# Side-chain recognition between an antibody Fv and a DsrE/DsrF-like protein

Target, a DsrE/DsrF-like family protein from Succinivibrionaceae: MILIVISSSPVIDNLYEQGIETALNLADAEIDVSVLIEGEFLNCVEANPQCTGAKKLGQCKLYEVSVYSQSKVDLPFVKAIDTANLQQQASKIVVF

Starting antibody Fv: VH: QVQLQQSGPELVRPGASVKMSCKASGYSSTFNIIHWVKQRPGQALEWIGMIKAKSEEATLNQKFRGKATLNVDKSSNTAYMQLSSLTSEDSAVYYCARIILYVFYWGQGTTLTVSS VL: DIQMTQSPASLSASVGETVTITCRASENIDYNVTWYQQKQGKSPQLLVYNADDLKEGVPSRFSGSGSGTQFSLKINSLQPEDFGGYFCQHAIKYRWTFGGGTKLEVK

The site combines an acidic stretch of the target, including Glu21, Asp28 and Glu30, with a helical segment where Lys55 and Lys61 precede the hydrophobic Leu62 and Tyr63. Antibody residues are marked HC (heavy chain) or LC (light chain), and unmarked residues belong to the target. Numbering is sequential along each chain, not by an antibody scheme.

All structures and effects on binding here come from computation, not experiment. Each mutant is built on and compared with the baseline, the best design so far.

## HC I33T + LC Y94F

HC Ile33 grazes Asp28, and LC Tyr94 rests against Glu64. If you make these swaps, predicted binding goes up, and the mutant becomes the baseline. HC Thr33 and LC Phe94 touch the target much as their predecessors do, so the contacts do not explain the gain.

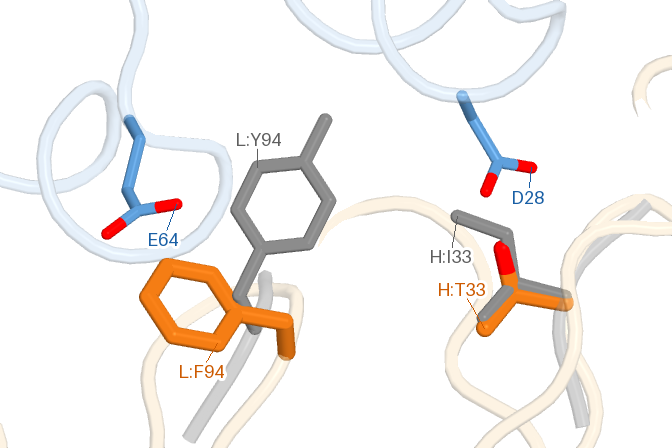
LC Y94F and HC I33T with Asp28 and Glu64, showing old side chains in gray, new ones in orange and target residues in blue. The close-ups each come from a single predicted structure, whose polar contacts are dashed; the discussion ignores those that don't recur across predictions.

## HC K52N + LC A91W

HC Lys52 lies against Glu30, while LC Ala91 just reaches Leu62. This mutant is predicted to bind less tightly than the baseline. HC Asn52 hydrogen-bonds to Glu30, and LC Trp91 covers Leu62 and Tyr63. However, HC Lys54 and HC Ser55 lose their backbone hydrogen bonds to Glu30, which may outweigh the additions.

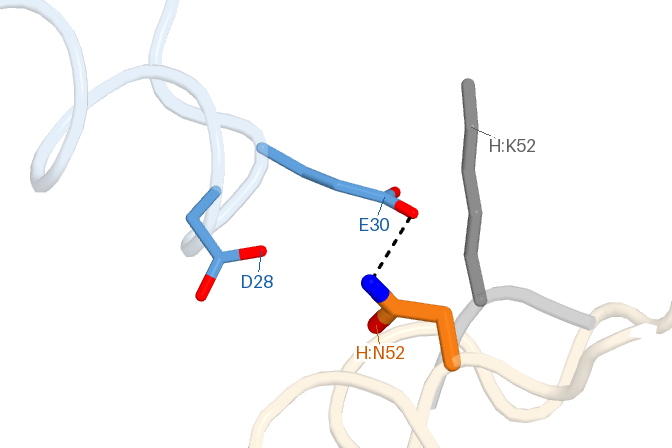
HC K52N with Asp28 and Glu30.

## HC S55Y + HC L101Y

HC Ser55 hydrogen-bonds to Glu30; HC Leu101 contacts Glu21 and bonds through its backbone to Tyr63. The pair is expected to weaken binding greatly. The complex cannot be modelled reliably, so crowding by the larger rings is only a guess.

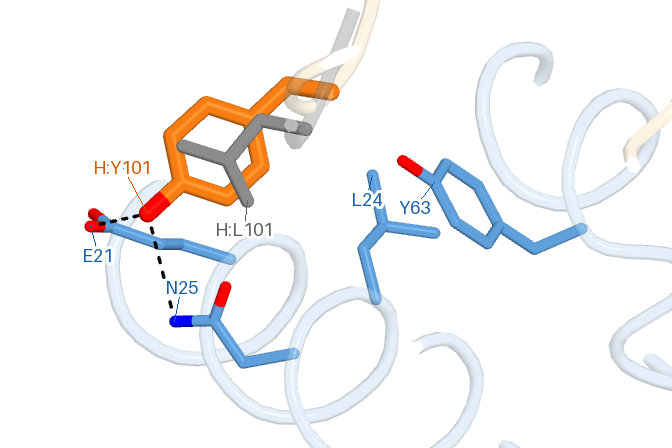
HC L101Y with Glu21, Leu24, Asn25 and Tyr63.

## HC A53L + LC N50Q

HC Ala53 brushes Glu30, and LC Asn50 sits against Lys55. In the model, these swaps appear detrimental to binding. HC Leu53 remains peripheral, while LC Gln50 makes a backbone hydrogen bond to Lys55 and meets Gln59. The contacts reveal no clear cause.

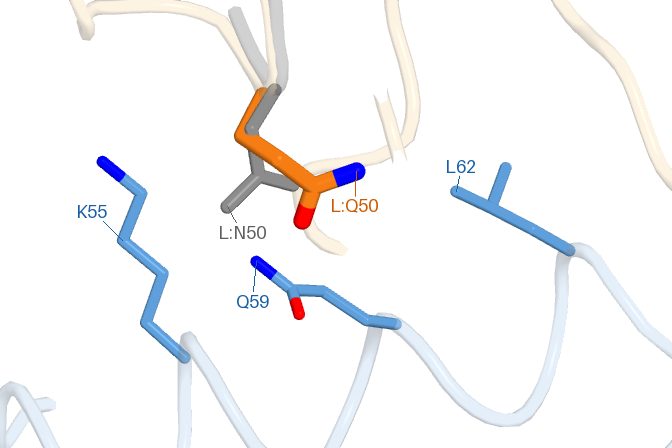
LC N50Q with Lys55, Gln59 and Leu62.

## HC N32Y + HC Y102R

HC Asn32 hydrogen-bonds to the backbone and side chain of Asp28, and HC Tyr102 leans on Gln59. With these swaps, the modelled interaction is undermined. HC Arg102 gains a salt bridge to Glu21 and a hydrogen bond to Gln59, but HC Tyr32 hardly reaches Asp28, and HC Leu101 loses its Glu21 contact. The new polar bonds may not repay those losses.

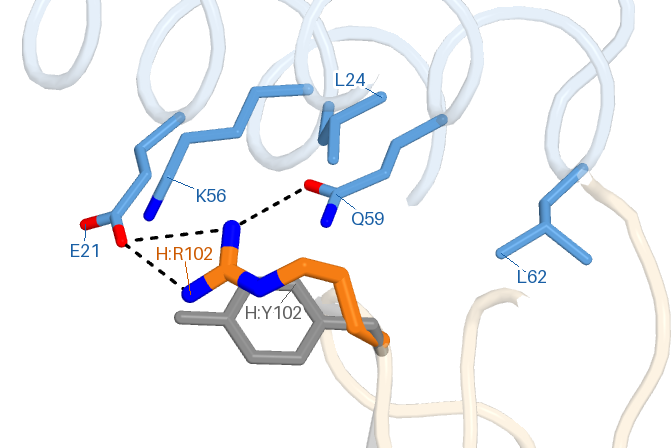
HC Y102R with Glu21, Leu24, Lys56, Gln59 and Leu62.

## HC I99T + LC A91G

HC Ile99 nestles against Leu62 and Tyr63, with LC Ala91 at the fringe of Leu62. Per the model, the pair probably lowers affinity. HC Thr99 only skims Tyr63, LC Gly91 makes no lasting contact, and LC Asp53 loses its salt bridge to Lys55. The smaller residues plausibly fit the hydrophobic patch less well.

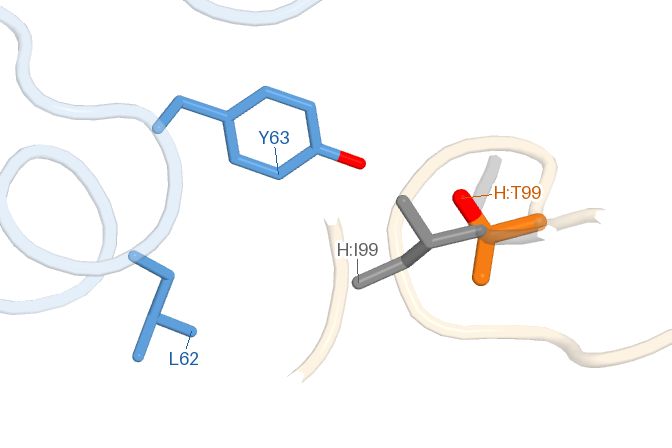
HC I99T with Leu62 and Tyr63.

## LC N32L + LC K93I

LC Asn32 scarcely meets Leu62. LC Lys93 shares a backbone hydrogen bond with Leu62 and lies along Tyr63 and Glu64. Make both swaps and predicted binding rises, giving a new baseline. LC Leu32 settles against Lys61, LC Ile93 keeps the backbone bond and the Tyr63 contact, and HC Tyr102 gains a hydrogen bond to Glu21. Nonpolar side chains likely suit the tyrosine ring and the lysine's hydrocarbon stem, though neither swap can be credited alone.

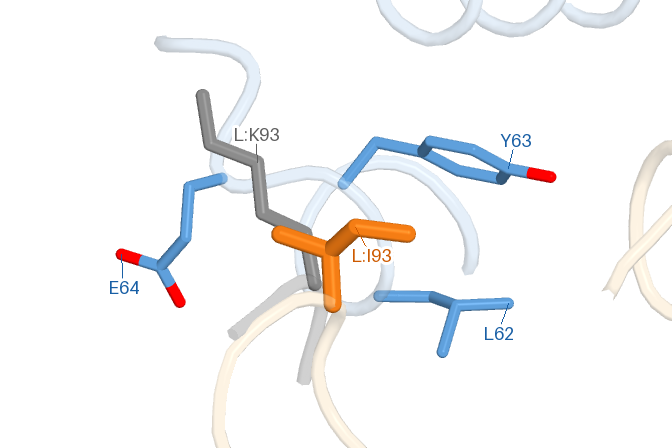
LC K93I with Leu62, Tyr63 and Glu64.

## HC N32M + HC V103Y

HC Asn32 hydrogen-bonds to Asp28, whereas HC Val103 has no persistent target contact. This mutant is predicted to bind more tightly and becomes the baseline. HC Met32 spreads over Asp28 and Ala29, while HC Tyr103 stays off the target. HC Arg98 gains a salt bridge to Asp28, HC Ile99 meets Tyr63 and HC Leu101 reaches Leu24, although HC Tyr102 releases Glu21. Either swap may help indirectly by repositioning CDR-H3.

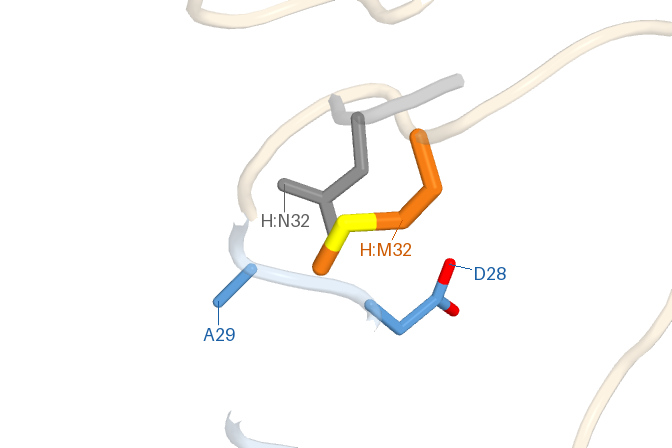
HC N32M with Asp28 and Ala29.

## LC L32R + LC I92V

LC Leu32 now spans Lys61 and Leu62, and LC Ile92 also contacts Leu62. These swaps are expected to weaken binding. LC Val92 still reaches Leu62, but LC Arg32 touches only Lys61, and LC Asp30 loses its salt bridge to that lysine. An added positive charge may disturb the ion pair.

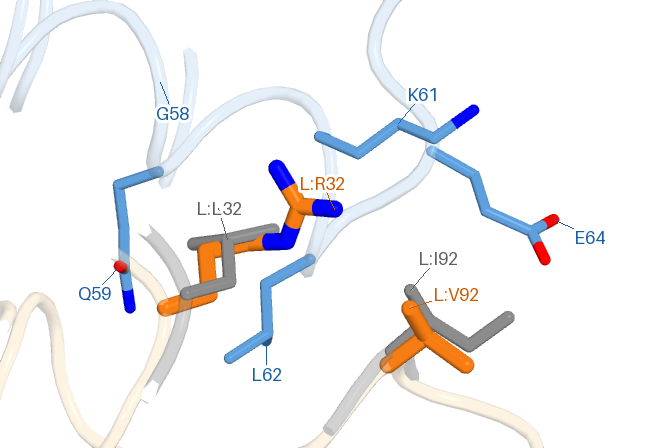
LC L32R and LC I92V with Gly58, Gln59, Lys61, Leu62 and Glu64.

## HC K52Y + HC I99L

HC Lys52 flanks Glu30, and HC Ile99 fits against Leu62 and Tyr63. The pair appears highly detrimental to predicted binding. No dependable bound arrangement emerges, leaving no contacts to explain the loss.

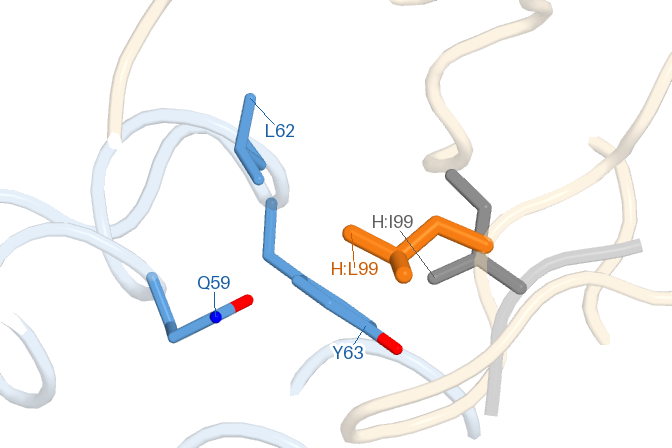
HC I99L with Gln59, Leu62 and Tyr63.

## HC T33I + LC I93R

HC Thr33 grazes Asp28; LC Ile93 bonds to the Leu62 backbone and contacts Tyr63 and Glu64. These swaps undermine the computed interaction. HC Ile33 stays marginal, while LC Arg93 adds a hydrogen bond to the Tyr63 backbone. HC Leu101 parts from Leu24 and Gln59, and LC Ile92 from Leu62, suggesting a poor trade of nonpolar contact for polar bonds.

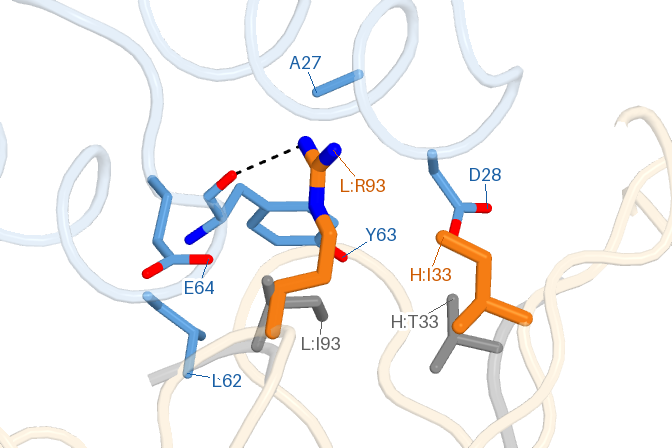
LC I93R and HC T33I with Ala27, Asp28, Leu62, Tyr63 and Glu64.

## HC I99Y + LC A91I

HC Ile99 abuts Leu62 and Tyr63, and LC Ala91 lightly touches Leu62. Per the model, the pair probably lowers affinity sharply. HC Tyr99 keeps both partners and hydrogen-bonds to Gln59 and Tyr63, while LC Ile91 presses on Leu62. Yet HC Leu101 loses its Gln59 bond and LC Ile92 its Leu62 contact, so the bulkier residues may displace well-placed neighbours.

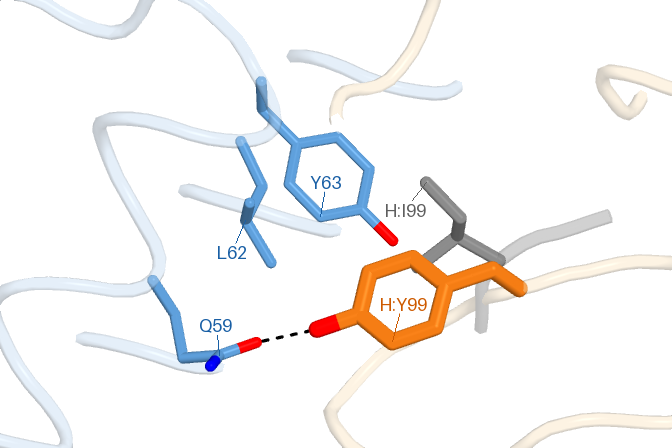
HC I99Y with Gln59, Leu62 and Tyr63.

## HC K52H + LC N28L

HC Lys52 rests on Glu30, while LC Asn28 skirts Lys61 and Pro76. If you make these swaps, predicted binding falls steeply. HC His52 retains Glu30, and LC Leu28 remains peripheral. The cost may lie elsewhere, since HC Arg98 loses its Asp28 salt bridge and HC Leu101 its Gln59 bond.

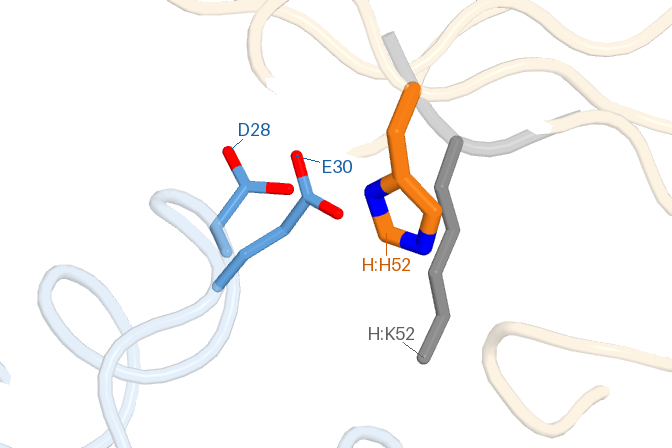
HC K52H with Asp28 and Glu30.

## HC M32K + LC A91W

HC Met32 covers Asp28 and Ala29, and LC Ala91 brushes Leu62. This mutant is modelled as binding less tightly than the baseline. HC Lys32 forms a salt bridge with Asp28 as HC Arg98 loses its own. Likewise, LC Trp91 takes over Leu62 and Tyr63 from HC Ile99. Both swaps seem to replace existing interactions instead of adding to them.

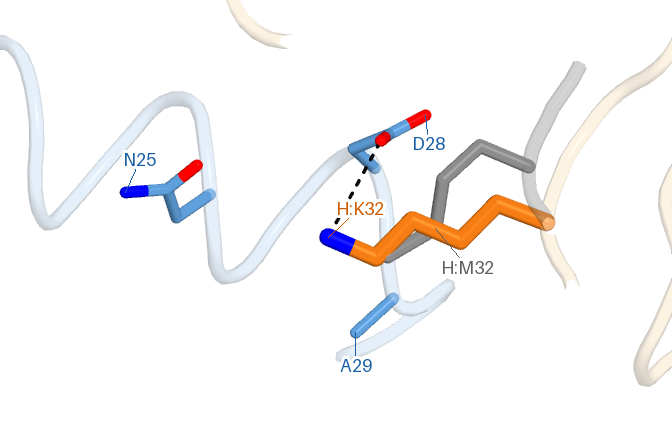
HC M32K with Asn25, Asp28 and Ala29.

## LC L32E + LC N50Y

LC Leu32 lies across Lys61 and Leu62; LC Asn50 only skims Lys55 and Gln59. The pair is expected to weaken binding greatly. LC Glu32 forms a salt bridge with Lys61, and LC Tyr50 hydrogen-bonds to the backbone at Lys55, Gly58 and Gln59, but HC Leu101 loses its Gln59 bond. Stripping water from a carboxylate beside Leu62 may cost more than these bonds return.

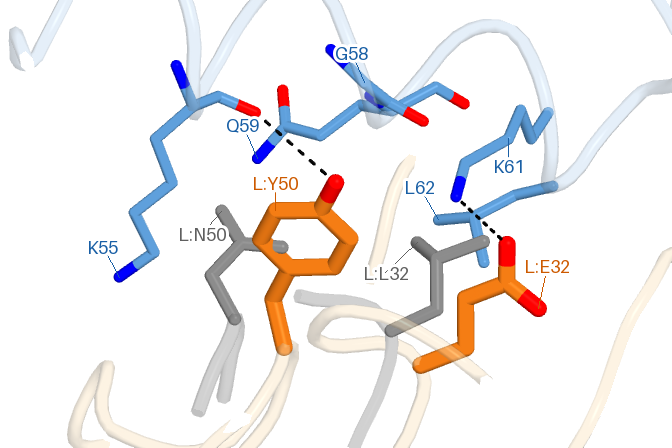
LC N50Y and LC L32E with Lys55, Gly58, Gln59, Lys61 and Leu62.

## HC T33H + HC F104I

HC Thr33 and HC Phe104 make glancing contact with Asp28 and Leu62, respectively. These swaps appear detrimental to computed binding. HC His33 hydrogen-bonds to Asp28, HC Ile104 has no stable contact, and HC Leu101 again loses its Gln59 bond. The phenylalanine may support the shape of CDR-H3.

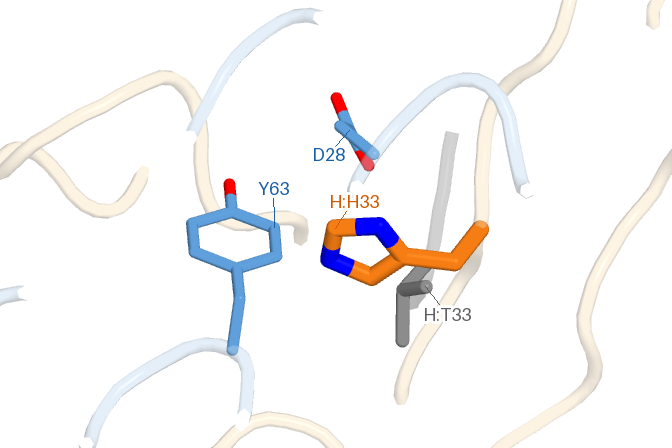
HC T33H with Asp28 and Tyr63.

## The resulting design

The best design carries HC I33T + HC N32M + HC V103Y and LC Y94F + LC N32L + LC K93I. Its interface is modelled confidently, and its predicted binding is far better than that of the starting Fv.

Final sequence: VH: QVQLQQSGPELVRPGASVKMSCKASGYSSTFMTIHWVKQRPGQALEWIGMIKAKSEEATLNQKFRGKATLNVDKSSNTAYMQLSSLTSEDSAVYYCARIILYYFYWGQGTTLTVSS VL: DIQMTQSPASLSASVGETVTITCRASENIDYLVTWYQQKQGKSPQLLVYNADDLKEGVPSRFSGSGSGTQFSLKINSLQPEDFGGYFCQHAIIFRWTFGGGTKLEVK

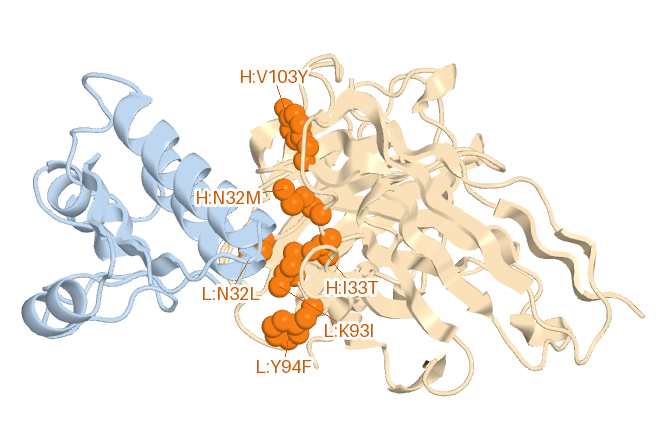
The final complex, with the target pale blue, the binder pale orange and side chains that differ from the start as orange spheres.

## What the target wants

The predictions favor aliphatic side chains around Leu62 and Tyr63, supplied by HC Ile99, LC Leu32, LC Ile92 and LC Ile93, with a small LC Ala91 alongside. Backbone hydrogen bonds secure this core, from LC Ile93 to Leu62 and from HC Leu101 to Gln59 and Tyr63.

Around it, they favor complementary charges: LC Asp30 for Lys61, LC Asp52 and LC Asp53 for Lys55, and HC Arg98 for Asp28, beside a flexible, uncharged HC Met32. Glu30 is held by HC Lys52, HC Lys54 and HC Ser55.

Because the swaps come in pairs, individual preferences remain inferences. Still, the predictions argue against charge at LC position 32, larger residues at LC position 50, and replacing HC Lys52, HC Ile99 or LC Ala91. A new hydrogen bond or salt bridge should be weighed against the contacts its neighbours give up.